Side-chain variants of a minibinder against a fibronectin type-III domain

The starting design is a 67-residue minibinder modelled against a fibronectin type-III domain-containing protein from Aculeata.

Target sequence: METQADVPDPPERPLVISYTSKAVNISWAPGVNSHNTPISQYVIYTRIDEDGPWNATKEIITPHNDTFYTVENLRPFTVYSFRVAAINALGRSKPSQASYYMVTLREIPEGKPTITAAHNTSASSIYLAWKPPSRDTIHGEFLGYRIGYRRREKADEEMKNIYIRDPGVDNHSIHNLDTFTQYLVSLQVFNPEGHGPASTVTVMTDEGCK

Starting design: EVLVAFLVPKPDGDRLKRMSFERIQRQAKRKGGGPNMTLEQLQQTEALLKIFLPKYFNSDSSDDDDE

Modelled complex:
């Protein structure tokens, strides 16, 4: 009776043991039958979101046959799941069942809005328009924008802040400004963790009537 | 006893599964899967899933698959 060599049985469903905002540590058990050929490595497949394809992320081949691995460089505040396959000298097994879904932790936003228009609309008002950053740079619930402004020459003056608690808004006018005055204006997105980096412009209000 | 909700992936549609912390620990050890998440970590995962995939966390009980 001959025992035929073959690729390994699939590993058991991987378990999430710990995670951060950008990394997930998973572990698994090997499949029941190695088919007389030792496992040398594993392959880790990462799926983004509930409906994401398994081939949208680069697979990871582990450097040895340990049955745990830390998957790094993940997006914060993102749904992930994982599958694992085993590799022997003949090739790779079919993948395991997928891990239960998990969500990476929030971070403060990494992206900033792109200011598309910034100009006075009167002697005492300034118009600002923008585009949001990529959604995947928000790293949490996208709550909206913070506009900050102060007179440019008054560097020790506190920024006045306007909160726009609607991520769909892409323009705003600032009123009740000093005439013929240069303003430093900042714009940033925010999530529950805090505010992202600011885009800044300088805008001068128009001359007033004499 | 505190139950933890998991969202189990397809193929027949994702479904909510609730298990006691003690069963989760036993299943992990039985499979040889290594160390377990703490109860707090499991509850944090559930809270985040409720934010992302709220449709699975309706007022109804999910299935009684508490193996």
């Amino acid at each position: 009776m001959e025992t035929q060599a073959d690729v390994p049985d699939p590993p058991e469903r991987p378990l999430v043991i710990s995670y951060t905002s950008k990394a997930v540590n998973i572990s698994w058990a090997p499949g029941v039958n190695s088919h007389n050929t030792p496992i040398s490595q594993y392959v880790i497949y990462t799926r983004i979101d509930e409906d994401g394809p398994w081939n949208a992320t680069k697979e990871i081949i582990t450097p040895h046959n340990d049955t745990f691995y830390t998957v790094e460089n993940l997006r914060p505040f993102t749904v992930y799941s994982f599958r694992v396959a085993a590799i022997n000298a003949l090739g790779r097994s079919k993948p395991s069942q997928a891990s239960y879904y998990m969500v990476t932790l929030r971070e403060i936003p990494e992206g900033k809005p792109t200011i598309t228009a910034a100009h006075n609309t009167s002697a005492s008002s300034i118009y600002l328009a923008w585009k949001p950053p990529s959604r995947d740079t928000i790293h949490g619930e996208f709550l909206g924008y913070r506009i900050g402004y102060r007179r440019r020459e008054k560097a020790d003056e506190e920024m006045k802040n306007i909160y726009i608690r609607d991520p769909g808004v892409d323009n705003h006018s600032i009123h009740n400004l000093d005439t013929f005055t240069q303003y430093l204006v900042s714009l940033q997105v925010f999530n529950p963790e805090g505010h992202g980096p600011a885009s800044t412009v300088t805008v001068m209000t128009d001359e007033g009537c004499k | 006893e505190v139950l933890v909700a998991f969202l189990v992936p397809k193929p027949d549609g994702d479904r909510l599964k609730r298990m006691s912390f003690e069963r989760i620990q036993r299943q992990a050890k039985r499979k040889g899967g290594g160390p377990n998440m703490t109860l707090e970590q499991l509850q944090q995962t559930e809270a985040l899933l409720k934010i992302f995939l709220p449709k699975y966390f309706n007022s109804d009980s999910s299935d009684d698959d508490d193996e």

The binder's first strand lies along target A98 to Y101, while its second helix crosses target Y19, F77, V79 and V103. Binder loops reach the acidic target residues E12 and E50. All structures and changes in binding described here are computed, not measured. Each candidate mutates the running best, initially the starting design, and mutations always refer to the binder.

1. V8Y/P9F alters the first strand, where V8 touches target Y100 and P9 rests on target A98 to Y101. With this pair included, the binder is predicted to track the running best closely, and neither mutation is kept. The tyrosine still meets Y100, but the phenylalanine finds no lasting partner, so aromatic bulk here seems to add little.

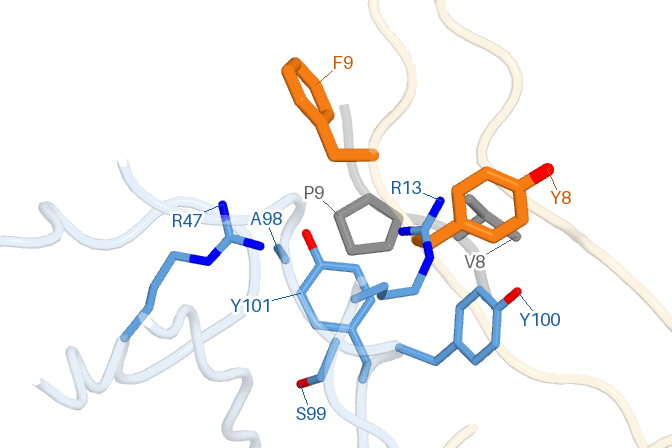
V8Y/P9F near target R13, R47 and A98 to Y101, with old side chains gray, new ones orange and target residues blue. Throughout, dashed lines are the polar contacts of just the one model drawn; the discussion ignores those that don't recur across predictions.

2. P9K/F52K replaces the same proline and a second-helix phenylalanine that sits against target F77, V79 and V103. The prediction is a large setback. The binder cannot be placed reliably, so its new contacts are unknown. Burying lysine in that nonpolar patch is a plausible cost, although either mutation could contribute.

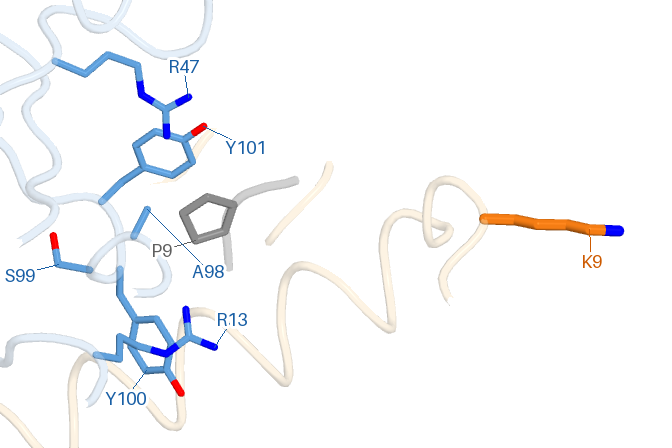
P9K, laid onto the earlier pose, near target R13, R47 and A98 to Y101.

3. T45Q/F52K combines that second lysine with a change at T45, which hydrogen-bonds to target Y19 and touches target M102 from the same helix. This yields a binder expected to grip far less firmly than the running best. Its position is again uncertain. The shared F52K becomes the main suspect, though it is not tested alone.

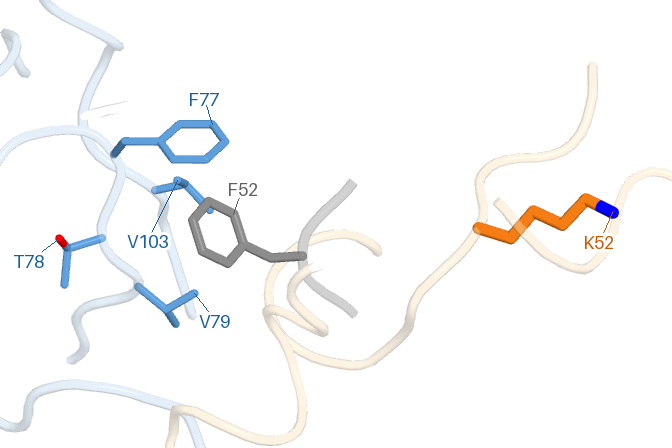
F52K, laid onto the earlier pose, beside target F77, V79 and V103.

4. L48V/K55E changes a second-helix leucine lying on target F77 and V103, and a loop lysine salt-bridged to target E50. Predicted binding is severely impaired. No dependable complex emerges. Valine has less reach and suits helices less well, while glutamate could repel E50, and either effect may be responsible.

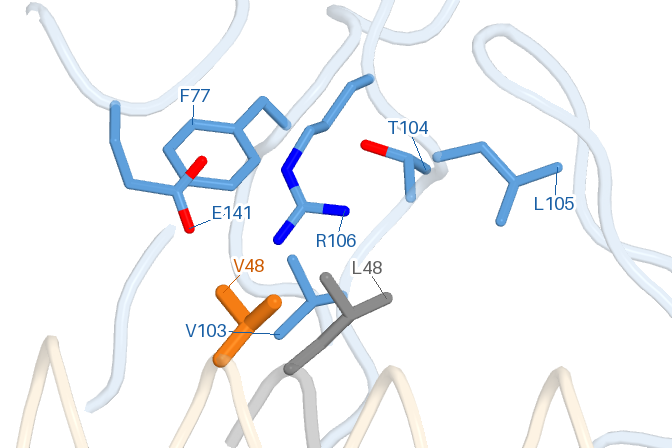
L48V near target F77, V103 and L105.

5. F52L/Y56N shrinks both the residue on target F77, V79 and V103 and a loop tyrosine that lies against and hydrogen-bonds to target E50. The computed result points to a large loss in affinity. The binding geometry is unresolved. Trimming two nearby contacts at once may be too much, which need not mean that either ring is indispensable.

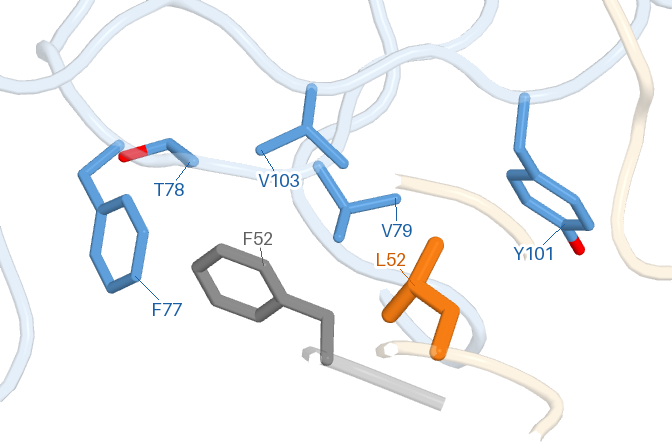
F52L, laid onto the earlier pose, beside target F77, V79, Y101 and V103.

6. P9L/G32W replaces the proline on target A98 to Y101 and a loop glycine with no persistent contact. The binder is predicted to bind about as readily as before, and the pair is not retained. Tryptophan reaches target L15, I17 and S27, whereas leucine only grazes target R47, A98 and Y101. A gain in the loop may offset a loss in the strand.

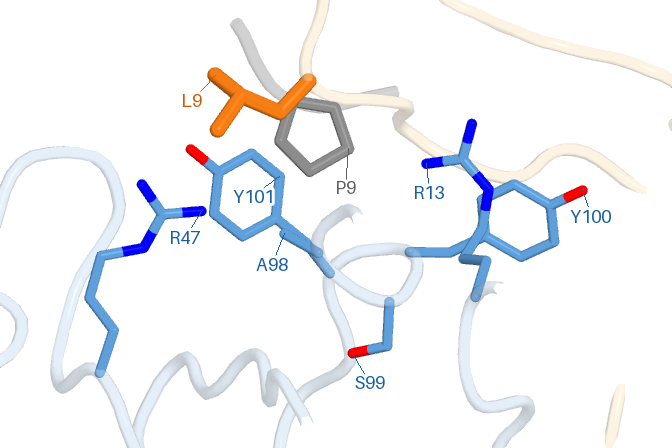
P9L near target R47, A98 and Y101.

7. L7Q/G33E alters a first-strand leucine that both touches target Y101 and pairs with its backbone, plus a loop glycine that brushes target S27. With these included, the binder is expected to underperform the running best. No trustworthy placement is obtained. Glutamine may cover the tyrosine less well, or the loop may need glycine's flexibility.

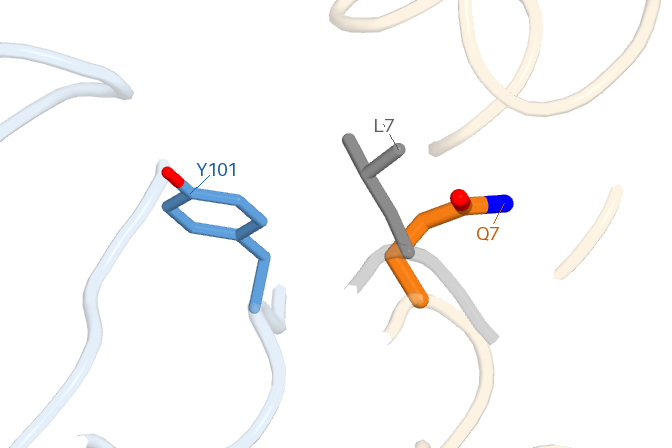
L7Q beside target Y101.

8. K31H/T45Q replaces a loop lysine salt-bridged to target E12 and the threonine contacting target Y19 and M102. The prediction is a large improvement, and this candidate becomes the running best. Histidine nestles against target L15, S27, W28 and A29, hydrogen-bonding to S27. Glutamine touches Y19 and M102 and hydrogen-bonds to the target backbone at V103, while binder Q41 and Q44 settle onto Y19. Both sites appear to fit more closely, so the credit cannot be divided. The result also further implicates F52K in candidate 3.

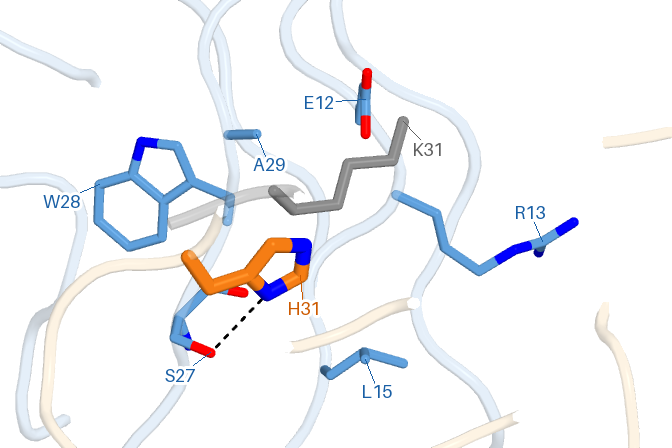
K31H near target E12, L15 and S27 to A29, with the old binder laid onto the new pose.

9. L48F/I51A alters the second helix, where L48 now rests on target V103 and I51 skims target F77, R106 and E141. This yields a binder modelled to grip much less firmly. Its contacts cannot be assigned with confidence. Taken with candidate 4, this suggests that position 48 prefers leucine's shape, although both candidates carry a second mutation.

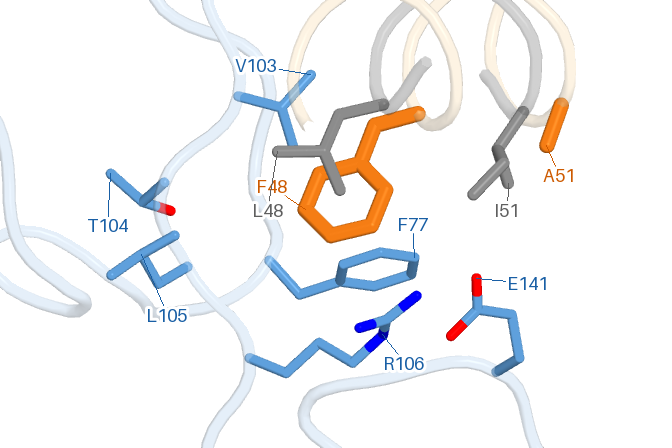
L48F/I51A near target F77, V103, R106 and E141.

10. H31L/E67S exchanges the histidine on target L15 and S27 to A29, and the C-terminal glutamate, which has no regular partner. Predicted binding is impaired. Neither new residue holds a contact, and the binder shifts, losing some first-strand packing on target A98 to Y100 while gaining some along the second helix. Loss of histidine's flat, hydrogen-bonding ring is the likelier cause.

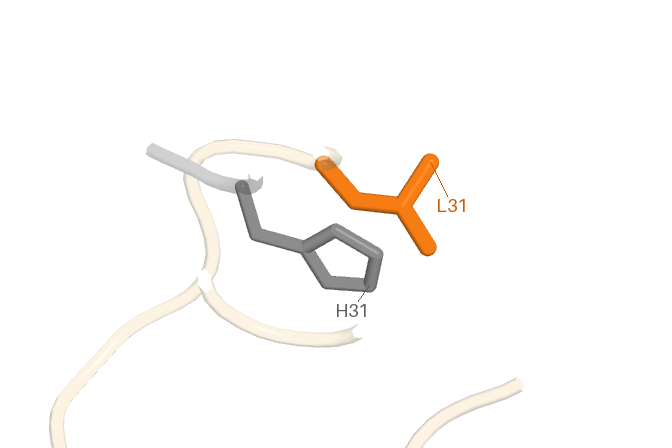
H31L, with the old binder laid onto the new pose and no target residue close enough to draw.

11. R30D/G32L replaces a first-helix arginine salt-bridged to target E12 and the loop glycine, whose backbone now hydrogen-bonds to target T67. The computed result points to a loss in affinity. Aspartate makes no stable contact, and leucine lands on target L15, S27 and W28 as binder H31 leaves L15. The missing salt bridge and competition with the histidine may both matter.

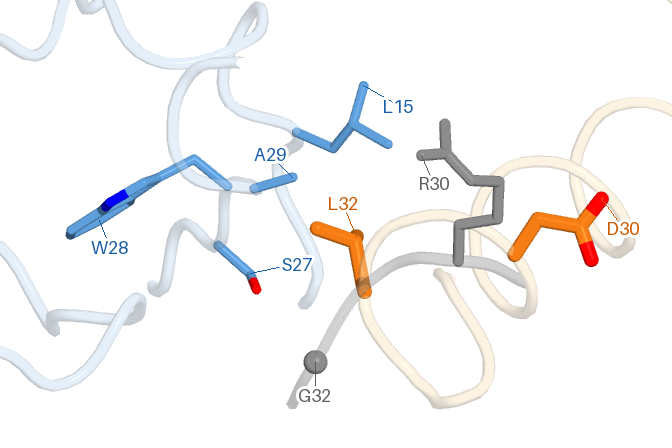
R30D/G32L near target L15 and S27 to A29, with the old binder laid onto the new pose.

12. M19R/E67Q changes a second-strand methionine lying against target Y100, along with the free terminal residue. The binder is now predicted to bind less readily. Neither replacement engages the target. Despite some new contacts elsewhere, binder V8 leaves Y100 and binder L7 loses its backbone bond to target Y101, suggesting that methionine helps support the strand pairing.

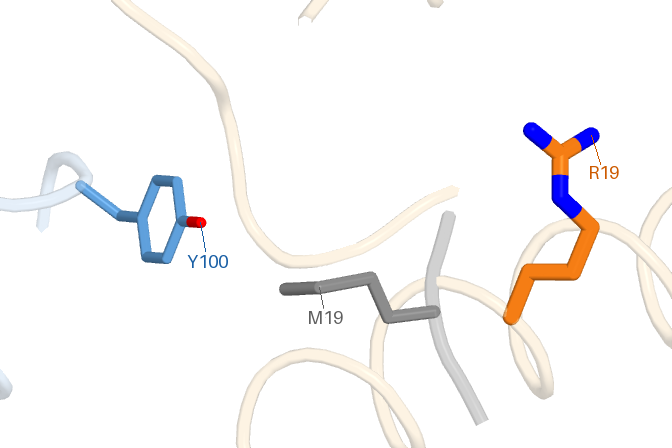
M19R beside target Y100.

13. I24K/L49F alters a first-helix isoleucine without a steady target partner and a second-helix leucine on target Y101 and V103. With this pair, the binder is expected to fall far short of the running best. Lysine grazes target L15 and Y100, and phenylalanine keeps the leucine's partners while adding target M102. These contacts do not explain the loss, though strained packing within the binder is possible.

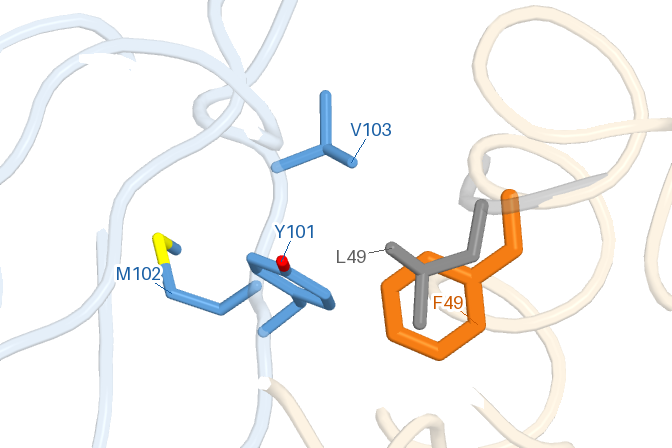
L49F beside target Y101, M102 and V103.

14. P9E/I24Y replaces the proline on target A98 to Y101 and the same first-helix isoleucine. The prediction is an improvement, and both mutations are carried forward. Glutamate forms salt bridges with target R47 and R83, while tyrosine only brushes target V16. Charge pairing, unavailable to the earlier replacements at position 9, is the likelier explanation, although tyrosine may contribute.

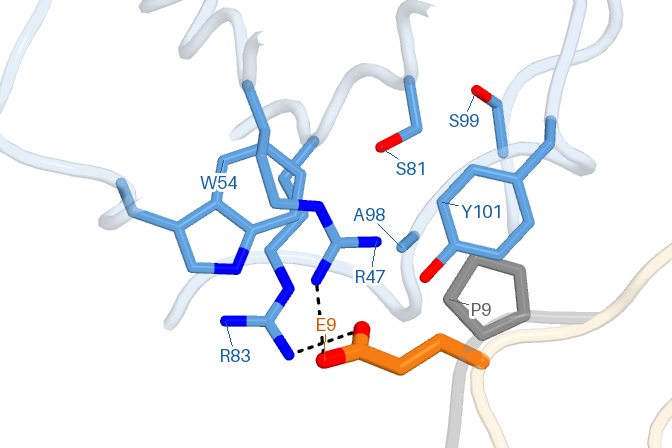
P9E near target R47, R83 and A98.

15. D14I/F52I changes a second-strand aspartate, close to target E50 at the start but now without a steady contact, and the phenylalanine on target F77, V79 and V103. This yields a binder predicted to grip more firmly, which becomes the running best. Binder I14 lies against target E50 and Y101, and I52 keeps the ring's partners. Binder L53 gains target V79, while binder Y56 releases E50. Swapping an acid near E50 for nonpolar surface may help, and position 52 apparently need not be aromatic.

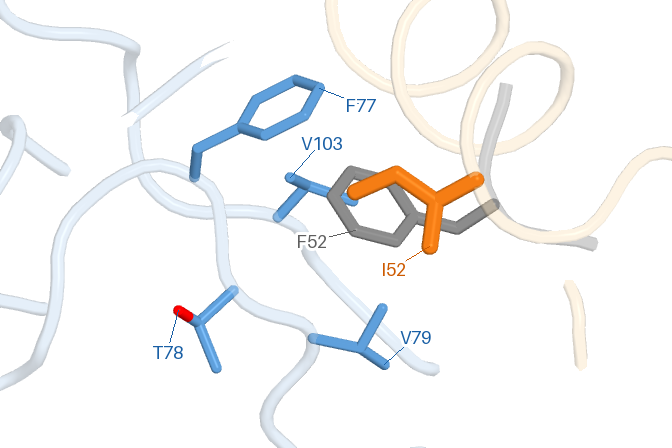
F52I beside target F77, V79 and V103.

16. V8E/I52L replaces the valine on target Y100 and the isoleucine on target F77, V79 and V103. The computed result suggests no real difference in affinity, so the running best stands. Glutamate keeps Y100 and adds a salt bridge to target R13, without evident benefit. Leucine covers the same patch as isoleucine, hinting that candidate 5 suffers from Y56N or from its different sequence background.

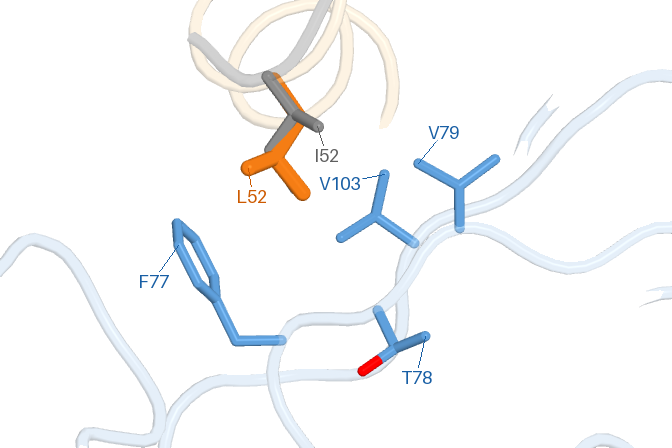
I52L beside target F77, V79 and V103.

The best design overall is candidate 15, which carries P9E/D14I/I24Y/K31H/T45Q/F52I. It is predicted to bind far better than the starting design, with a confidently modelled interface.

Final design: EVLVAFLVEKPDGIRLKRMSFERYQRQAKRHGGGPNMTLEQLQQQEALLKIILPKYFNSDSSDDDDE

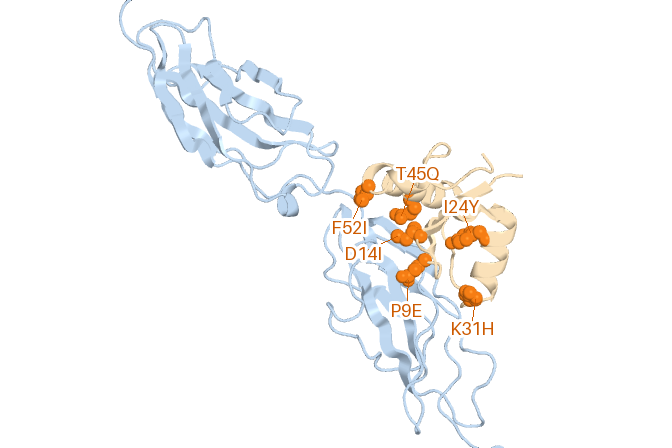
The final complex, with the target pale blue, the binder pale orange and side chains that differ from the start as orange spheres.

The predictions favor a binder that pairs its backbone with target Y101 through L7 and surrounds target Y100 and Y101 with nonpolar side chains at binder positions 6, 7, 14 and 19. Position 8 is permissive. On the second helix, they favor leucines at 48 and 49 and a hydrophobic residue at 52, such as isoleucine or leucine, to cover target F77, V79 and V103.

Around this core, the favored polar residues are glutamate at 9 for target R47 and R83, arginine at 30 for target E12, histidine at 31 against target L15, W28 and A29, and glutamine at 45 for the target backbone at V103. Because all mutations come in pairs, these individual preferences remain inferences. With that caveat, the predictions argue against lysine at 52, resizing the leucines at 48 and 49, polar replacements at 7 and 19, and giving up the contacts of R30 or H31.